User: The target is a DUF6508 domain-containing protein from Methanomicrobiaceae: MHRESEIPTPENFEAVLAYRGQLDGAAILKGYEEEIRETGTCPPVNEFIRMLYDNNWLINTRWQGWADETTGYFEKPSLLCVAETETIRRILTVHVRIDRMMPGEIADIIKKGYMLSIVNRIEEIYDI

The starting design is a 64-residue minibinder: SLRETLDAVRIEKEEHQALYRISKRKMEFDNDTDGVEQQQLRDVGARIDYLAAAQQALERALGV

A model of the two together, with the target as the first chain:
């Protein structure tokens, strides 16, 4: 398989967009607050992360060079309006890699509504 | 080999440095004084210090 074929497919877009309702108001976390406090994660969050991996939203390479870019979007989410698919993939990759090292990162950005902002941008890209 | 170990230590140090920068910026952005998050950041910093010392020792052993 060529590296160019790693671009998310329509099916890949639909898979992440199917989570939009669960991300709204952090509904995906409801009922798991104690487990998240204790472990940093829960089964639905782990399934969301697996979906990102299985649907070509994560880049399998060194992520450290994207840390400053990723933090910039977190600090000013309005910048997502100009983020393209590859930028979104880098942002997601950094957050998932941080979560692997320090569990709680993904649950936190879901709780803050930031993951929903990312998925809303994915929807904007897909509608074009 | 010692060279492969040095390469692995350098990569791990880079990853923890990136983690430290992001976590510190996020704590400052959130104006968060949670003691648990502060301790986690200190633990990351201690890991960086350990990896820096290991890197230096490996570099001396390899003559670099």
């Amino acid at each position: 398989m060529h590296r160019e074929s790693e671009i998310p497919t329509p099916e890949n877009f639909e898979a992440v967009l199917a989570y939009r309702g669960q991300l709204d108001g952090a509904a995906i976390l409801k009922g798991y607050e104690e487990e998240i406090r204790e472990t940093g994660t829960c089964p639905p969050v782990n399934e969301f992360i697996r979906m990102l991996y299985d649907n070509n939203w994560l880049i399998n390479t060194r992520w450290q060079g994207w840390a400053d870019e990723t933090t910039g979007y977190f600090e000013k989410p309005s910048l997502l309006c100009v983020a393209e698919t590859e930028t979104i993939r880098r942002i997601l990759t950094v957050h998932v890699r941080i979560d692997r090292m320090m569990p709680g990162e993904i649950a936190d950005i879901i709780k803050k509504g930031y993951m929903l902002s990312i998925v809303n941008r994915i929807e904007e890209i897909y509608d074009i | 080999s010692l060279r492969e170990t040095l390469d692995a230590v350098r990569i791990e140090k880079e990853e923890h440095q990136a983690l430290y920068r992001i976590s510190k910026r996020k704590m400052e952005f959130d104006n968060d004084t949670d003691g648990v998050e502060q301790q986690q950041l200190r633990d990351v910093g201690a890991r960086i210090d350990y990896l820096a010392a290991a890197q230096q020792a490996l570099e001396r052993a390899l003559g670099v």

Where does it sit on the target?

Advisor: Its first helix lies across a mostly helical site. The target offers nonpolar surface at W63, A67, F74, I98, M101 and M102, acidic groups at D68, E75, E105 and D108, and basic ones at R62, R97 and K112. Every residue discussed from 62 upward is the target's, and lower numbers are the binder's. All structures and outcomes here are predictions, with no binding measurements behind them.

User: With the starting design as the current lead, what do L19Y and R25K do?

Advisor: They are predicted to diminish binding. L19 rests against the target's I98, M101 and M102, while R25 forms salt bridges with D68 and E75 and touches T71. Tyrosine may crowd the nonpolar patch, and lysine may span the acids less well than arginine, but the variant has no reliable placement to confirm either idea.

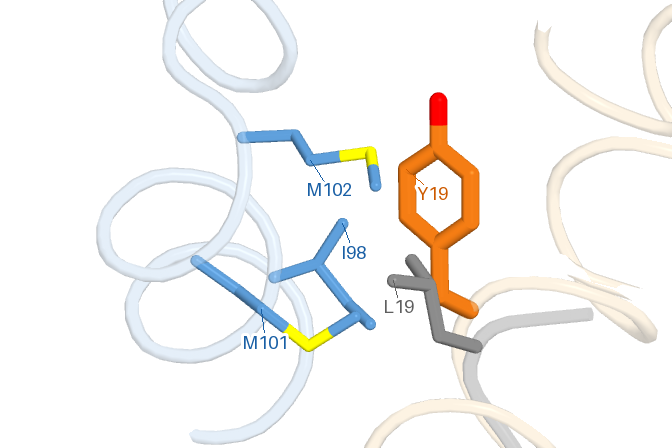
Binder mutation L19Y near I98, M101 and M102, with the old side chain gray, the new one orange and target residues blue. Only one of the repeated predictions is pictured each time, with dashes for its possible hydrogen bonds; a bond that most other predictions lack is treated as absent in the text.

User: What about F29N with D30Q?

Advisor: The pair is predicted to be harmless, without displacing the current lead. N29 trades phenylalanine's packing on the target's F74 and E75 for a hydrogen bond to E75, and Q30 only grazes K112, where aspartate makes a salt bridge. Elsewhere, binder K26 gains a bridge to D108 as R25 loses its bridge to D68, so the changes may offset each other.

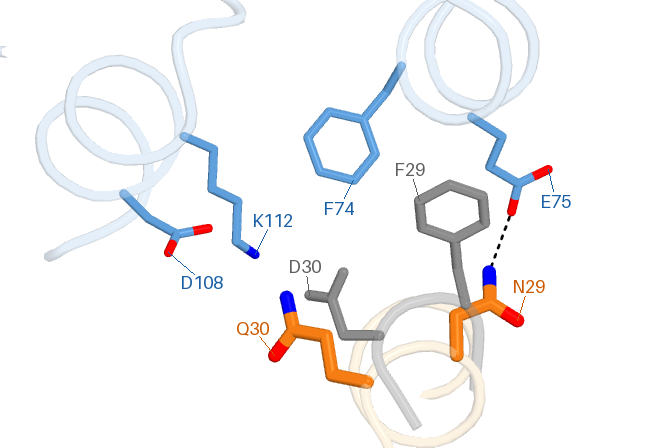
F29N and D30Q beside target residues F74, E75, D108 and K112.

User: How do E14V and S23Y fare?

Advisor: They give a predicted loss. Valine cannot keep E14's salt bridge to the target's R62, and tyrosine adds a large ring where S23 just brushes M102. Either could matter, and the modelled complex is too uncertain to tell.

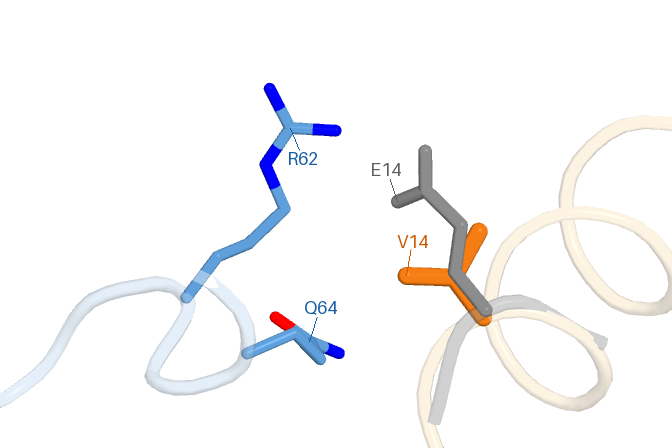
E14V beside target residues R62 and Q64.

User: And E15D together with K26E?

Advisor: These are predicted to destabilize the complex severely. In the current lead, E15 lies against the target's W63, Q64 and M101, while K26 touches F74 and pairs with E105. No dependable arrangement emerges for the variant, but aspartate shortens the reach at 15, and glutamate at 26 would plausibly repel E105.

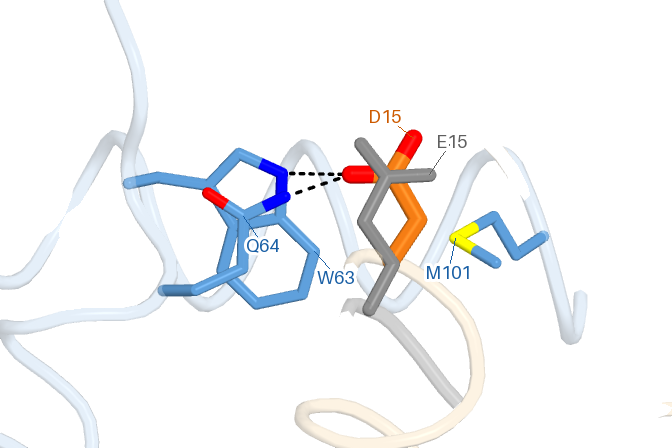
E15D with target residues W63, Q64 and M101.

User: What happens with E15I and D30L?

Advisor: A large loss is predicted. Isoleucine puts a branched, uncharged side chain where E15 extends along the target's W63, Q64 and M101, and leucine removes the charge that pairs D30 with K112. The variant cannot be placed with confidence, so their shares of the loss are unclear.

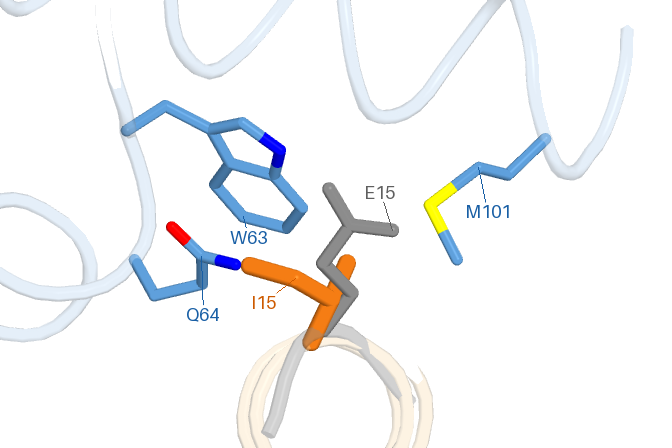
E15I, laid onto the earlier design's pose, with target residues W63, Q64 and M101.

User: What does a round with H16Y and A53G show?

Advisor: Predicted binding is essentially unchanged, and the current lead stays. Tyrosine leans on the target's M101 as histidine does, suggesting that either ring serves. Position 53, on the binder's second helix, has no lasting target contact before or after.

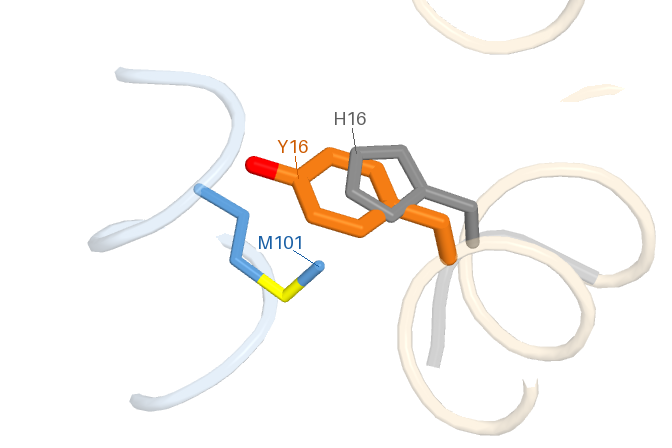
H16Y next to target residue M101.

User: How about A18Y and R25K?

Advisor: They are predicted to be very harmful. The small A18 fits against the target's W63 and Q64, where tyrosine may lack room, and lysine again alters the group that bridges D68 and E75. Crowding is only an inference, since the variant has no trustworthy bound structure.

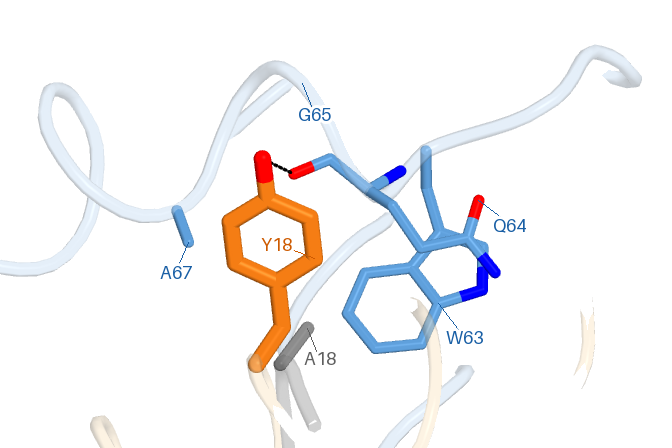
A18Y among target residues W63, Q64, G65 and A67.

User: What comes of E15A with D30M?

Advisor: This pair is predicted to destabilize the complex. Alanine removes most of the side chain that meets the target's W63, Q64 and M101, and methionine cannot form D30's salt bridge with K112. Where the new residues would settle is unresolved.

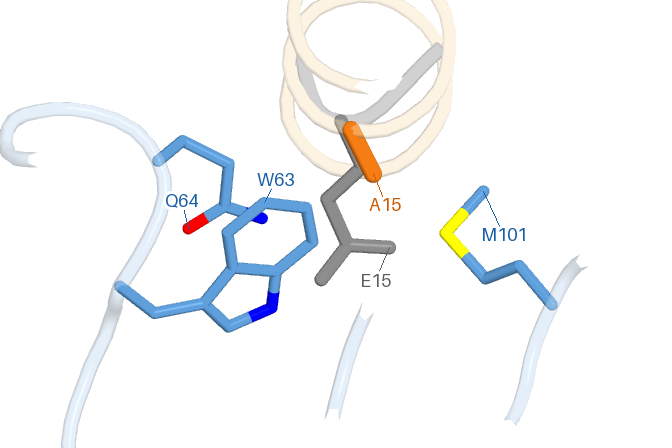
E15A with target residues W63, Q64 and M101.

User: And I22R with D30A?

Advisor: Binding is predicted to diminish sharply. I22 sits on the target's nonpolar A67 and I98, probably a poor place for a long, charged arginine, while alanine gives up the bridge to K112. That reasoning rests on the current lead's contacts, as the variant finds no convincing position.

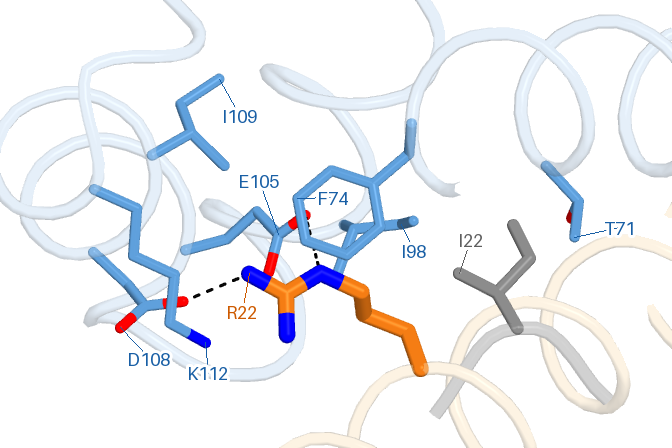
I22R with target residues including T71, F74, I98 and E105.

User: What do I22V and E37K do?

Advisor: They are predicted to boost binding greatly, and this variant becomes the current lead. The smaller valine keeps the packing on the target's A67 and I98. On the second helix, E37 has no steady partner, whereas K37 forms a salt bridge with D108, despite lying near the positive K112. Binder K26 also reaches D108. Better charge matching is a plausible cause, though neither mutation is tested alone.

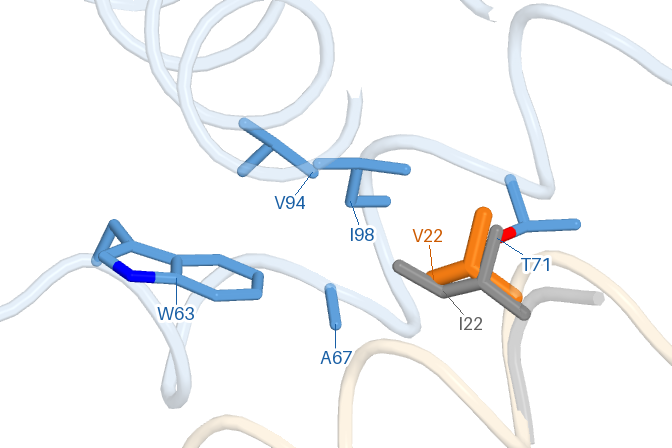
I22V among target residues W63, A67, T71, V94 and I98.

User: From there, how do E15L and K26H fare?

Advisor: The result is a large predicted loss. In the current lead, E15 hydrogen-bonds to the target's W63, touches M101 and pairs with R97, while K26 bridges E105 and D108. Leucine cannot make those polar links, and histidine is shorter than lysine and mostly neutral. The variant's own contacts cannot be read reliably.

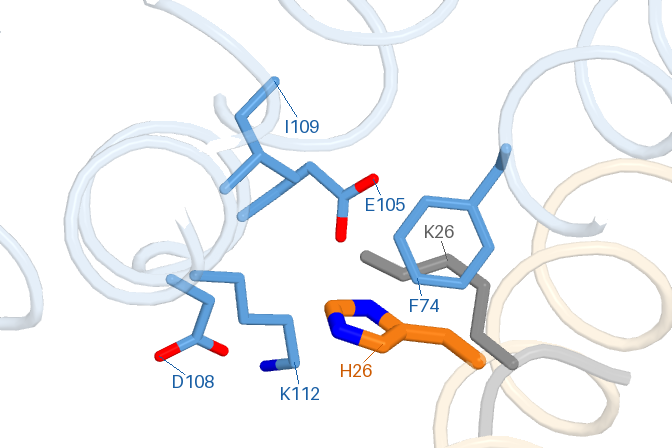
K26H with target residues F74, E105, D108, I109 and K112.

User: What about E15Y and S23W?

Advisor: They are predicted to be strongly harmful. Y15 lies on the target's W63, Q64 and M101, and W23 presses on I98 and M102, which serine hardly reaches. However, E15's hydrogen bond to W63 and bridge to R97 disappear, as does binder K37's bridge to D108. Added aromatic packing apparently fails to replace those polar contacts.

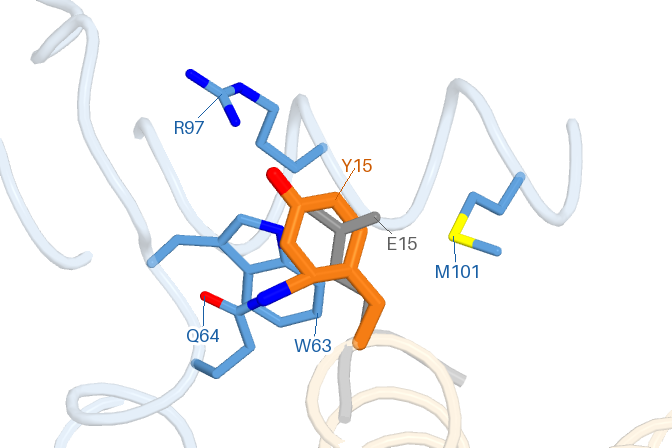
E15Y with target residues W63, Q64, R97 and M101.

User: And a round with E14I and L19F?

Advisor: These mutations are predicted to destabilize the complex greatly. I14 still touches the target's Q64 but loses the bridge to R62, and F19 meets I98, M101 and M102 just as leucine does. Binder V22 and R25 gain contacts with T71 while K37 loses D108, hinting that the bulkier ring may shift how the binder sits.

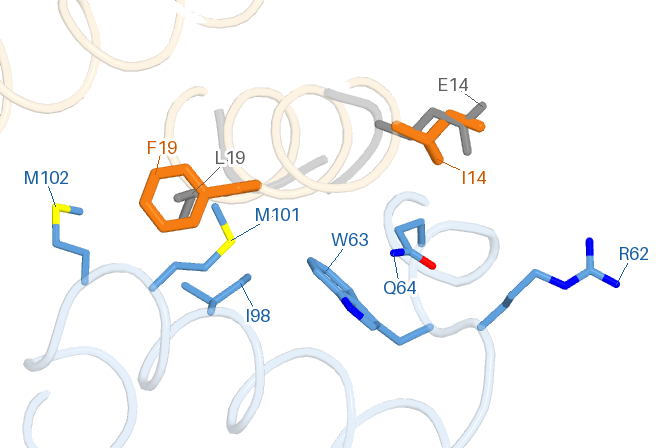
L19F and E14I with target residues R62, W63, Q64, I98, M101 and M102.

User: What happens with V22M and D30L?

Advisor: The predicted effect is neutral, so neither is carried forward. Methionine keeps the target's A67 and I98 and extends to T70 and V94. L30 retains packing on F74 and K112 without the salt bridge, and binder K26 loses its bridge to D108. Wider nonpolar contact may balance the lost charge pairing.

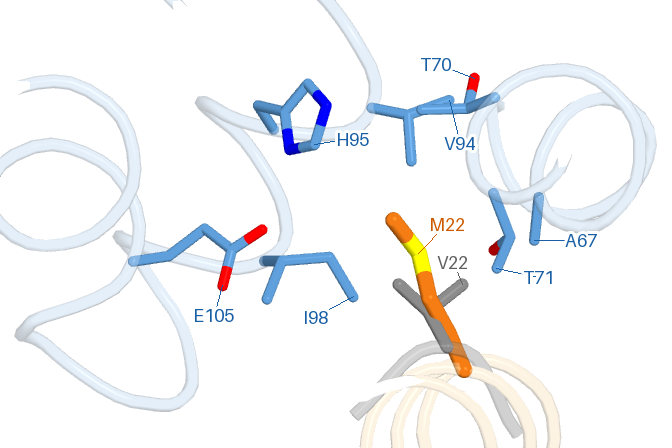
V22M with target residues including A67, T70, V94 and I98.

User: How about K26H with Q40M?

Advisor: Together they are predicted to diminish binding steeply. H26 stays on the target's F74, but offers only a hydrogen bond to E105 in place of lysine's salt bridges to E105 and D108. M40 touches M102 much as glutamine does. The lost positive charge is the likelier cause, although it is not isolated.

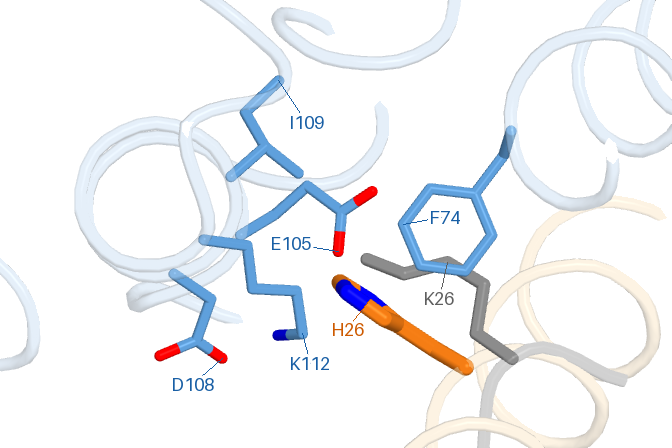
K26H beside target residues F74, E105, D108, I109 and K112.

User: What comes of L19A and R21V?

Advisor: They bring a predicted gain, and both enter the current lead. A19 only skims the target's W63, I98 and M101, giving up leucine's fuller packing, and V21 loses arginine's salt bridge to D68. Meanwhile, binder V22 gains T71, S23 settles against M102, and D32 approaches the like-charged D108. A smaller residue at 19 may let the helix seat differently, but the contacts do not clearly explain the gain.

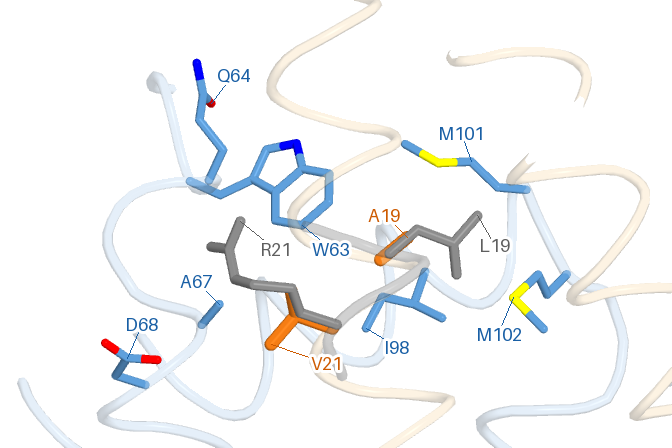
L19A and R21V with target residues including W63, D68, I98, M101 and M102.

User: And V21R with F29I?

Advisor: This pair is predicted to be helpful, making it the current lead. Restoring arginine restores the salt bridge to the target's D68, and I29 contacts F74 and E75, where F29 in the preceding lead meets only E75. The binder also loses E14's bridge to R62, D32's bridge to K112 and V22's contact with T71. Either mutation, or both, could outweigh those losses.

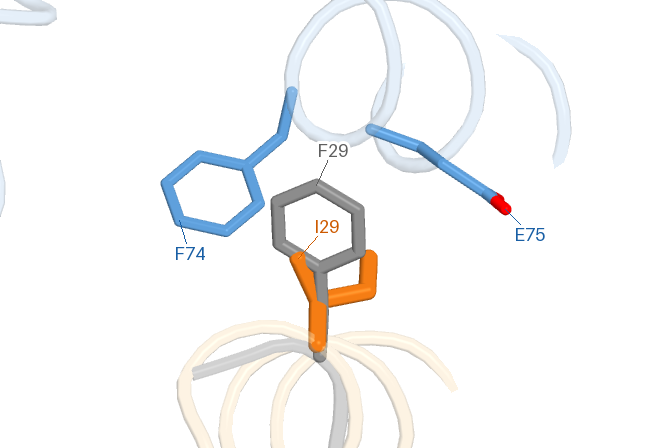
F29I beside target residues F74 and E75.

User: What do E14L and K26Y do?

Advisor: A loss is predicted, and the current lead stands. L14 scarcely reaches the target's Q64, to which glutamate hydrogen-bonds. Y26 lies against F74 and I109 but forfeits the bridges to E105 and D108. Binder V22 and R25 pick up packing on F74 as D30 loses it, which seems too little to compensate.

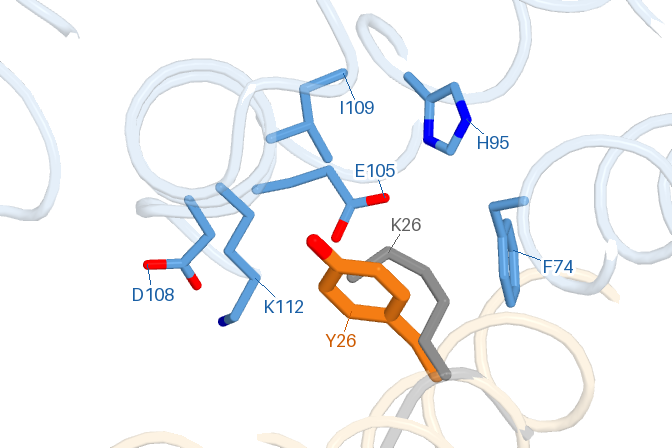
K26Y with target residues F74, H95, E105, D108, I109 and K112.

User: Which design ranks best overall?

Advisor: The design carrying L19A, I22V, F29I and E37K, with R21 restored, has a confidently modelled interface and a large predicted gain over the start: SLRETLDAVRIEKEEHQAAYRVSKRKMEIDNDTDGVKQQQLRDVGARIDYLAAAQQALERALGV

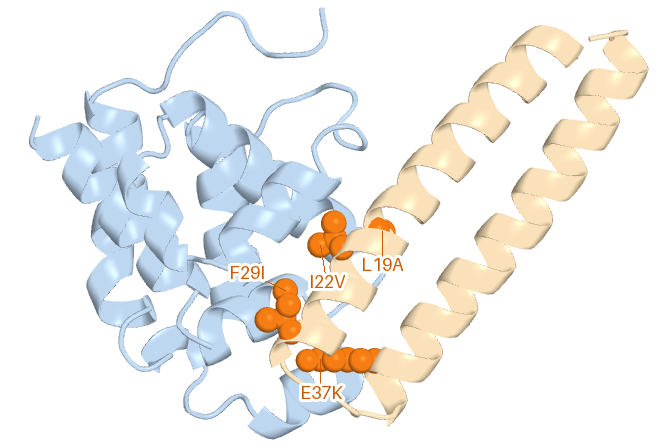
The whole final complex, with the target pale blue, the binder pale orange and side chains that differ from the start as orange spheres.

User: What does this target want from a binder?

Advisor: The predictions favor positive side chains facing the target's acids: R21 at D68, R25 at E75, K26 at E105 and D108, and K37 at D108. They also favor glutamates at binder positions 14 and 15, which hydrogen-bond to Q64 and W63 in the best design.

For packing, they favor a nonpolar residue at 22 against the target's A67 and I98, isoleucine at 29 against F74 and E75, and small residues at 18, 19 and 23. H16 covers M101, while Q40 and V44 cover M102. Positions 16 and 30 appear to tolerate some change.

They argue against aromatic bulk at 18, 19 or 23, arginine at 22, lysine at 25, and replacing E14, E15 or K26. Because the mutations come in pairs, each preference is an inference from the pattern across rounds.